# Nanobody mutations against a Sporomusa mobile element protein

The target, a mobile element protein from Sporomusa (possibly one domain of it): MGRYTKTLYKLTKANQMTALYGEFILKARSSCERDYYFRLQANWLRKAEALEARLRGLSRKGRRRDA

The starting nanobody, numbered sequentially rather than by an antibody scheme: QVQLQESGGGLVQPGGSLRLSCAASGLTGSVLYMSWYRQAPGKERELVATTFGSGGPTQYADSVKGRFTISRDNAKNTVSLQMNSLKPEDTAVYYCNLIEDVNGDLRWYWGQGTQVTVSS

In silico complex, binder last:
């Protein structure tokens, strides 16, 4: 599995975790519980941002030029 | 010190619209989340809508989906809540909430609230 495909897989998982904790934030029964889920979701969102940046870099490096 | 100032509340008839706004000042870190909560008389404060970062996902309570839209102006550190098709059940004090990230330390701030009354 190439680096681009591995990175895309990791991004897909990060987006799934982001969505999961989003549901928990909305269903939280206390401020303490909601705070906990906000912290977890923020970590996954930051990971997703880093992975998206990595994918942009890998796309530029792998692009072929016909000149 | 982060301070939040809400505006845009008022009295409106059922089916009407209002736009709430919240401006943040005094930030020393990055804004991680901006959210709207509401509290009706005799009820607990509930999350209405939240948005992450400068272009991240938005999330809504089921009771407001399709009627309310949260949006953010990152240049002004301002969050807005467009409230359409208002119902008497939406009557509450609406509070702006901000989560600031200060070098990994997450800090929560609250506005003073703005009253929204939906009544004929």
């Amino acid at each position: 599995m190439g680096r681009y495909t591995k990175t895309l897989y990791k991004l897909t998982k990060a987006n799934q975790m982001t969505a999961l904790y989003g549901e928990f934030i909305l269903k939280a029964r206390s401020s303490c519980e909601r705070d906990y889920y906000f912290r977890l979701q923020a970590n996954w969102l930051r990971k997703a941002e880093a992975l998206e940046a990595r994918l942009r870099g890998l796309s530029r490096k792998g692009r072929r030029r016909d000149a | 010190q982060v301070q939040l100032q809400e505006s845009g509340g008022g009295l409106v008839q059922p089916g009407g619209s209002l736009r709430l706004s919240c401006a943040a000042s005094g930030l020393t870190g990055s804004v991680l989340y901006m959210s709207w909560y509401r509290q009706a008389p005799g009820k607990e404060r509930e999350l209405v809508a939240t948005t992450f970062g400068s272009g991240g996902p938005t999330q809504y309570a089921d009771s407001v989906k399709g009627r309310f839209t949260i949006s953010r102006d990152n240049a002004k550190n301002t969050v807005s809540l467009q409230m359409n098709s208002l119902k008497p059940e939406d009557t509450a004090v609406y509070y702006c909430n901000l989560i600031e990230d200060v070098n990994g330390d997450l800090r929560w701030y609250w506005g003073q609230g703005t009253q929204v009354t939906v009544s004929s």

All structures and effects on binding are computed, not measured.

## The CDRs along the target's helices

Should the nanobody mutation Q59Y go into the affinity-maturation round?

Prediction: No; it seems to undermine binding. In the starting design, Q59 of CDR2 lies against the target's G22 and L26. With tyrosine, the complex cannot be placed reliably. A rigid ring may fit poorly where a slender glutamine approaches the helix.

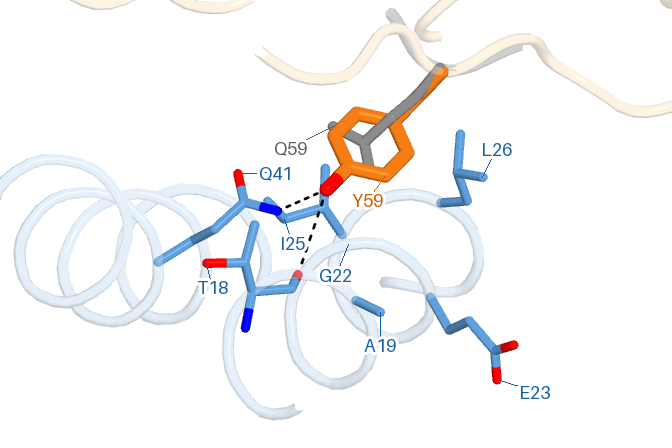
Q59Y near the target's G22 and L26, with the old side chain in gray, the new one in orange and target residues in blue. Each close-up shows one of several predicted models, with close polar atoms joined by dashes; some don't hold up in repeat predictions, and the text doesn't count them.

How is binding affected by Y33L+D101E?

Prediction: Very negatively. Y33 in CDR1 touches the target's F38 and L45 and hydrogen-bonds to its Q41 and A42 backbone, while D101 in CDR3 forms a salt bridge with target R46. The variant's pose is uncertain. Leucine lacks the ring and hydroxyl, and glutamate carries the charge farther out, so either could be responsible.

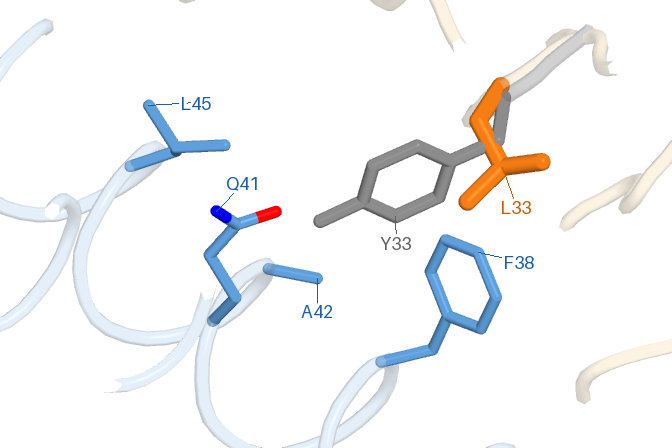
Y33L beside target F38, Q41, A42 and L45, with the variant laid onto the earlier design's pose.

Is binding gained or reduced with F52V+W108R?

Prediction: Reduced. F52 in CDR2 covers the target's A42 and L45, and W108 in CDR3 rests against its D35 and R39. No dependable pose emerges once both rings are gone. Valine may be too short, and arginine may be repelled by target R39.

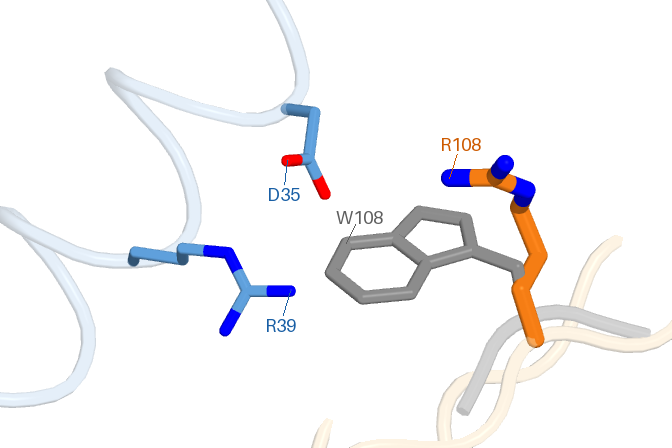
W108R near target D35 and R39, with the variant superimposed on the earlier design's pose.

Does T50S+F52L belong in the maturation round?

Prediction: No; it appears to weaken binding. T50 in CDR2 only grazes target F38, and the variant's placement is unclear. Leucine keeps position 52 hydrophobic, so the nanobody may need a flat ring over target L45, though T50S could also contribute.

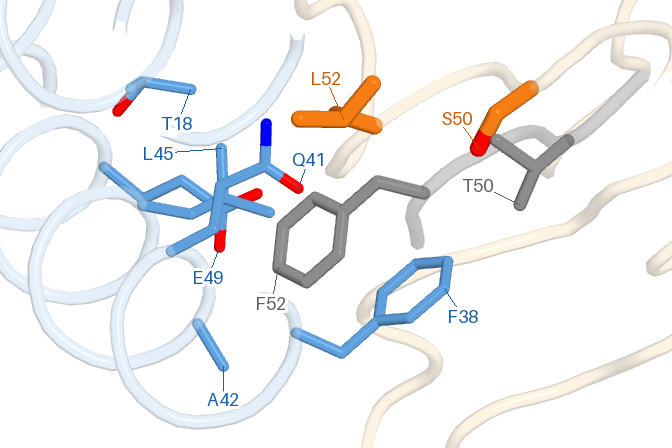
F52L and T50S with target residues including F38, A42 and L45.

What does L32F do to binding?

Prediction: It weakens it greatly. L32 in CDR1 sits against the target's small A42, and phenylalanine leaves the complex without a trustworthy pose. Alanine lets a partner come close to the helix, probably too close to accommodate a larger ring.

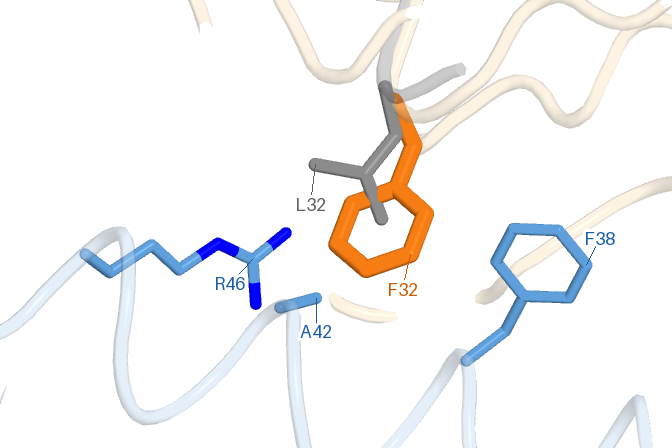
L32F near target F38, A42 and R46, with the variant overlaid on the earlier design's pose.

Does W108F raise or lower binding?

Prediction: Neither; it is about unchanged. Phenylalanine keeps tryptophan's contact with target D35 but loses the one with R39. A smaller aromatic ring seems sufficient here, but with no gain, W108 stays.

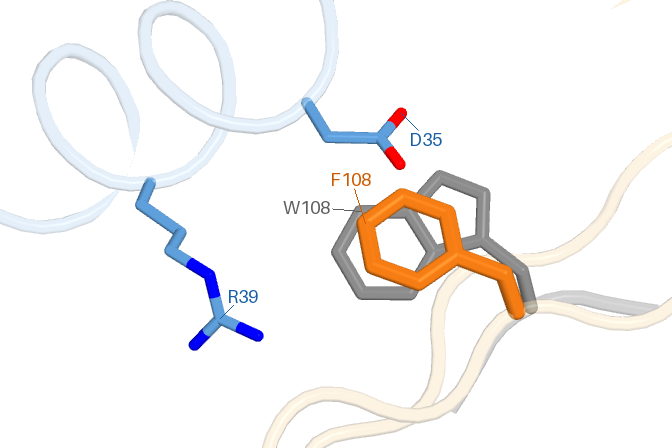
W108F beside target D35 and R39.

Should Y33M+S35L go forward?

Prediction: No; it seems to undermine binding severely. Methionine cannot reproduce Y33's hydrogen bonds, and leucine adds bulk where the nanobody's S35, also in CDR1, just brushes target F38. The pose is unreliable, so lost bonding and crowding both remain possible causes. The starting design is still the running best.

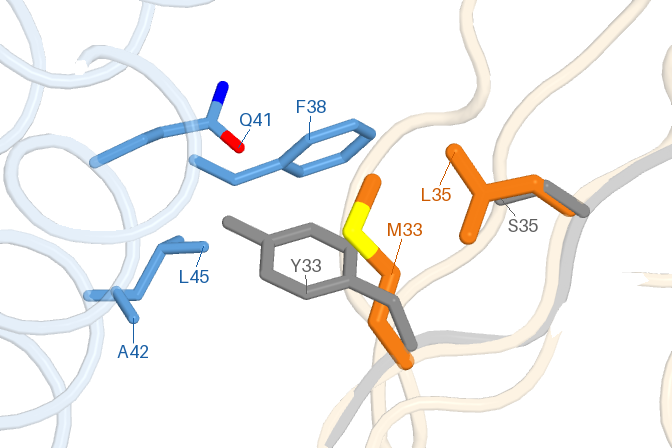
Y33M and S35L near target F38, Q41, A42 and L45, with the variant laid onto the earlier design's pose.

## CDR2 and the CDR3 loop

How does binding respond to P57N+G104Y?

Prediction: Positively, and this variant becomes the running best. In CDR2, asparagine gives up proline's contact with target L45. In CDR3, tyrosine leans against target R46, where glycine had no steady contact. The nanobody's Y33 also gains a hydrogen bond to the target's F38 backbone, and its F52 reaches target T18. A ring beside arginine is often favorable, but removing proline may equally let CDR2 settle differently.

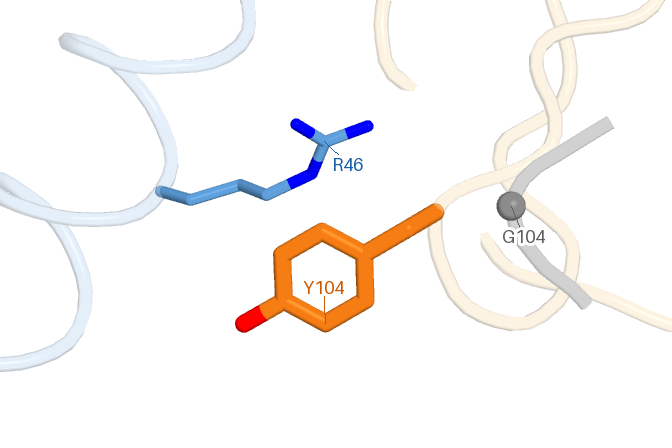
G104Y beside target R46.

Is binding gained or reduced with F52Y+D101L?

Prediction: Sharply reduced. In the running best, F52 touches the target's T18 and L45, and D101 pairs with its R46. The variant finds no convincing pose. Leucine cannot form that salt bridge, and tyrosine brings a hydroxyl to a largely nonpolar contact; their effects cannot be separated.

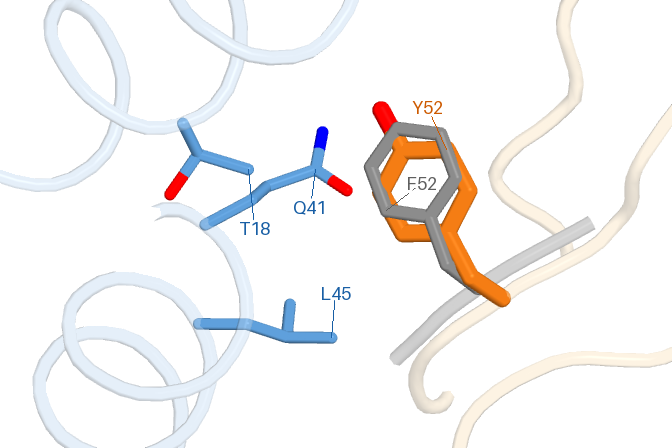
F52Y with target T18, Q41 and L45.

Is N103S+Y104G worth including in the maturation round?

Prediction: Optional; binding seems unaffected, and the running best stands. Neither asparagine nor serine at CDR3 position 103 holds a steady target contact, and restoring G104 leaves only a faint touch on target R46. Y104 therefore looks dispensable, which suggests that P57N may have mattered in the earlier gain.

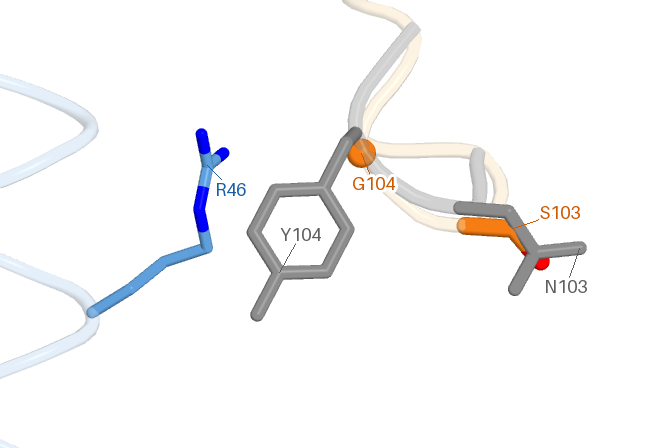
Y104G and N103S near target R46.

How is binding affected by I99Y?

Prediction: It isn't, really, so I99 stays. Tyrosine preserves this CDR3 position's contact with target F38 and adds a hydrogen bond to target D35. The nanobody's L106 backbone also bonds to target R39, while its framework L47 loses target L26. These gains and losses may offset one another.

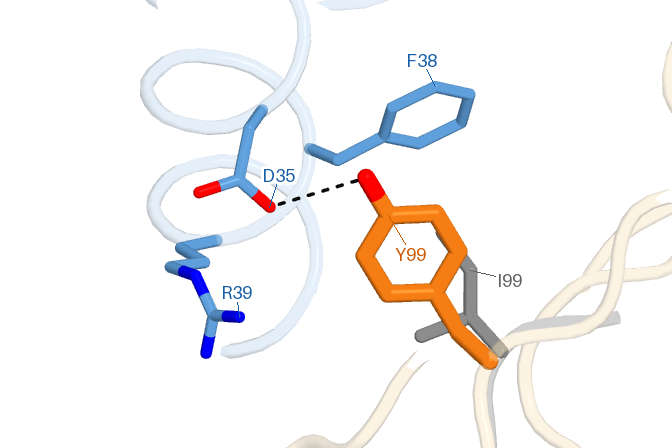
I99Y among target D35, F38 and R39.

Does L106G strengthen or weaken binding?

Prediction: It weakens it greatly. L106 in CDR3 lies across the target's R39 and A42, and with glycine the binding geometry becomes uncertain. Losing the side chain probably uncovers this patch and may also loosen the loop.

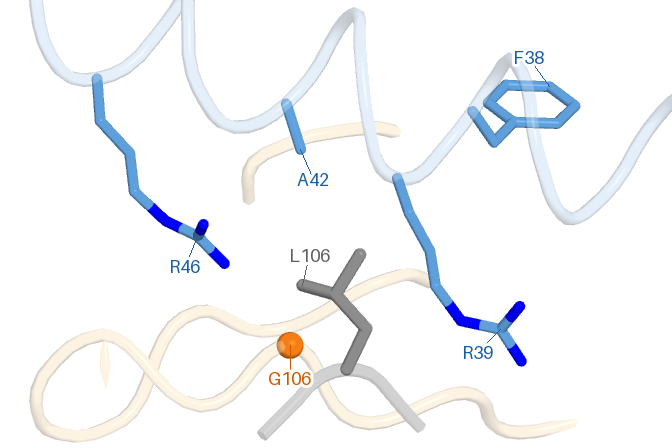
L106G near target F38, R39, A42 and R46.

## CDR1 and the flanks of CDR3

Should Y33L+W108K go into the maturation round?

Prediction: No; it seems to impair binding. L33 keeps target L45 but loses tyrosine's hydrogen bonds and its contacts with target F38 and Q41. K108 touches target F38 instead of D35. The interface shifts: the nanobody's S30 and L32 reach target E49 and its E44 pairs with target R34, while L32 leaves target A42 and L106 leaves target R39. The new contacts apparently fail to replace the old ones.

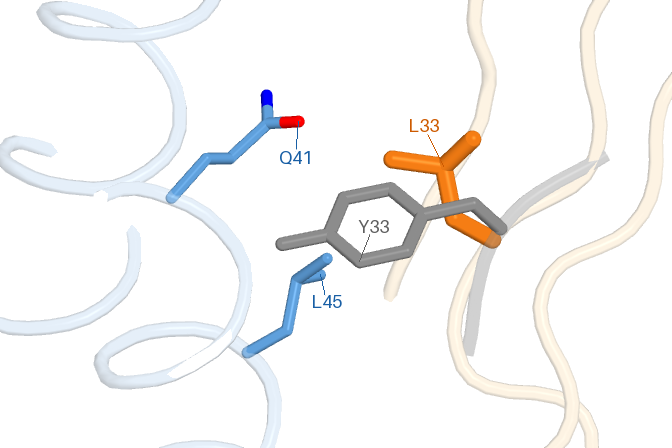
Y33L near target Q41 and L45, with the old binder laid onto the new pose.

What effect does S30R+D105N have on binding?

Prediction: A positive one, making this the running best. S30 in CDR1 had no steady partner, whereas the long, positive arginine forms a salt bridge with target E49. CDR3 position 105 makes no lasting target contact before or after. The bridge is the likelier explanation, though removing a negative charge with D105N may also help.

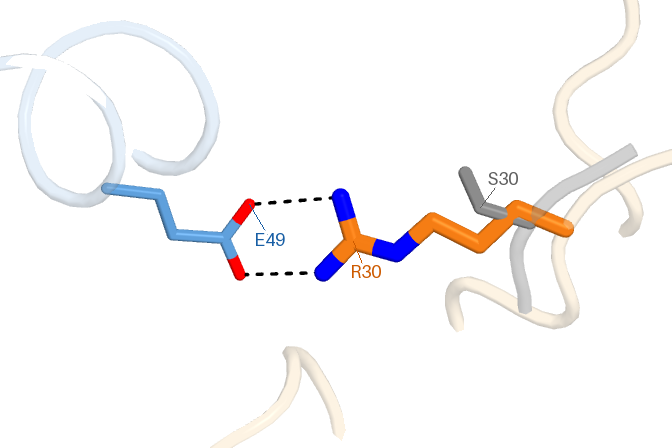
S30R beside target E49.

Is binding gained or reduced with I99Y+W108Y?

Prediction: Neither; it is much the same, and the pair is not kept. Y99 again touches target F38 and bonds to D35, and the nanobody's L106 backbone bonds to target R39. However, Y108 only skims target D35 and R39, losing tryptophan's hydrogen bond to D35, and framework Y37 loses its bond to target R34. The exchange appears roughly even.

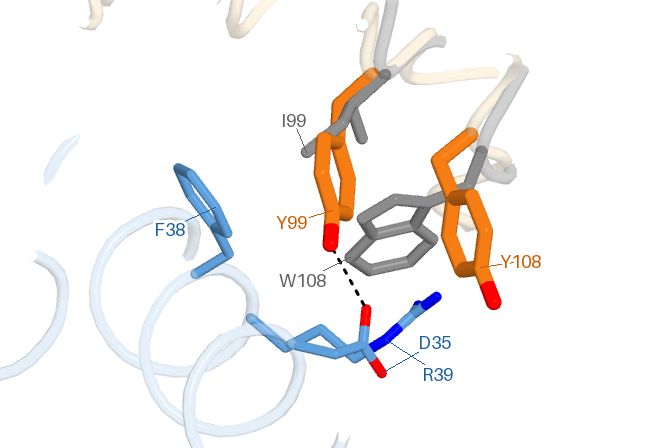
W108Y and I99Y with target D35, F38 and R39.

## Around the target's L45, R46 and E49

Does G53E merit a place in the maturation round?

Prediction: No; it seems to undermine binding. G53 in CDR2 lightly touches the target's L45 and E49, and glutamate puts a negative charge beside E49. The nanobody's R30 also ends up near the like-charged target R46. Its L32 loses target A42 and L45, and Y33 trades packing against target Q41 for A42, while T50 gains target F38. Charge repulsion plausibly drives the disturbance.

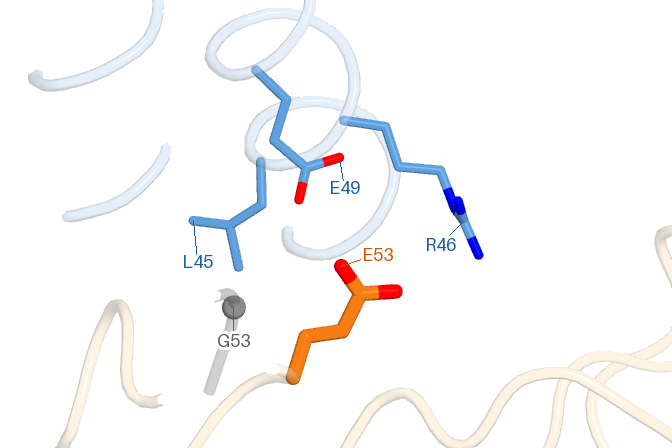
G53E near target L45, R46 and E49.

How is binding affected by I99F+Y104D?

Prediction: Very negatively. F99 contacts target A42 in place of F38, and D104 turns tyrosine's contact with target R46 into a salt bridge. The nanobody's Y33 gains target A42 and W108 moves from target D35 to F38, but L106 loses target R39 and Y37 loses its bond to target R34. Tyrosine was tolerated at 99, so ring size alone is an unlikely cause. CDR3 seems to sit less well despite the new bridge, and neither mutation can be singled out.

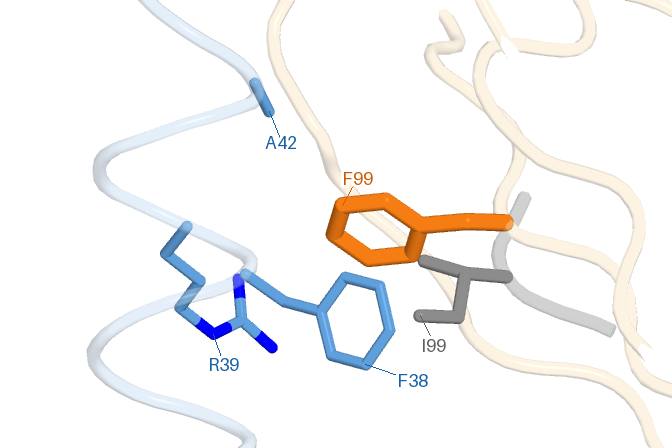
I99F with target F38, R39 and A42.

Is binding gained or reduced with N57R?

Prediction: Gained, and the mutation is kept. Asparagine scarcely reaches target L45, whereas arginine lies along it, hydrogen-bonds to target N15 and forms a salt bridge with target E52. The nanobody's S54 gains hydrogen bonding to target E49 and W108 reaches target F38, while F52 loses target T18. Arginine's nonpolar stem and charged tip seem well matched to a leucine bordered by polar and acidic residues.

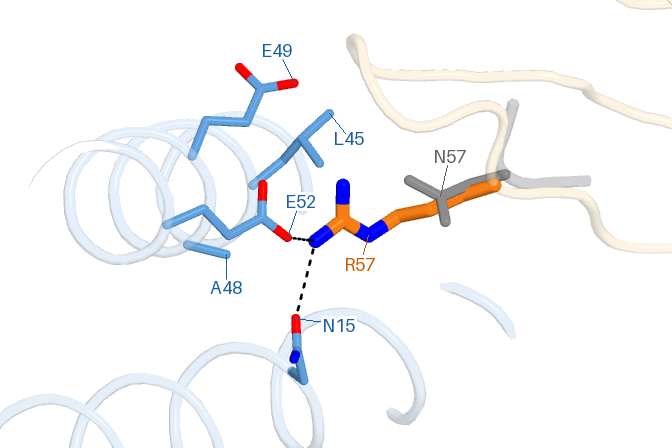
N57R among target N15, L45, A48, E49 and E52.

## What the target wants from a binder

The best design overall carries S30R+P57R+G104Y+D105N. It has a confidently modelled interface and is predicted to bind far better than the starting nanobody.

Its sequence: QVQLQESGGGLVQPGGSLRLSCAASGLTGRVLYMSWYRQAPGKERELVATTFGSGGRTQYADSVKGRFTISRDNAKNTVSLQMNSLKPEDTAVYYCNLIEDVNYNLRWYWGQGTQVTVSS

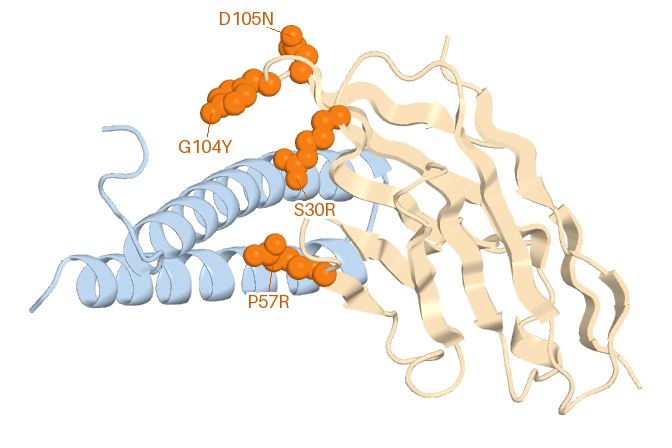
The final complex, with the target in pale blue, the nanobody in pale orange and the side chains that differ from the start as orange spheres.

The predictions favor close hydrophobic and aromatic coverage of the target's F38, A42 and L45. On the nanobody, that means leucine at 32 and 106, phenylalanine at 52, and tyrosine at 33, which also hydrogen-bonds to target Q41 and the helix backbone. The support for Y33 and F52 comes only from paired mutations. Nanobody Q59 and framework L47 cover target L26, and framework Y37 holds target R34.

Around this center, the predictions favor complementary charge: nanobody arginines at 30 and 57 facing the target's E49 and E52, and D101 facing its R46. Of these, only R57 is tested alone. There is some latitude in CDR3, where 99 accepts isoleucine or tyrosine, 108 accepts any of the aromatic rings tried, and 104 appears to manage with glycine or tyrosine.

The predictions argue against larger rings at nanobody positions 32 and 59, stripping the side chain from 106, and placing an acid at 53 beside target E49. Variants with a positive charge at 108 or an acid at 104 also fare poorly, though always alongside another mutation. An added hydrogen bond or salt bridge is not expected to help if it costs the packing already in place.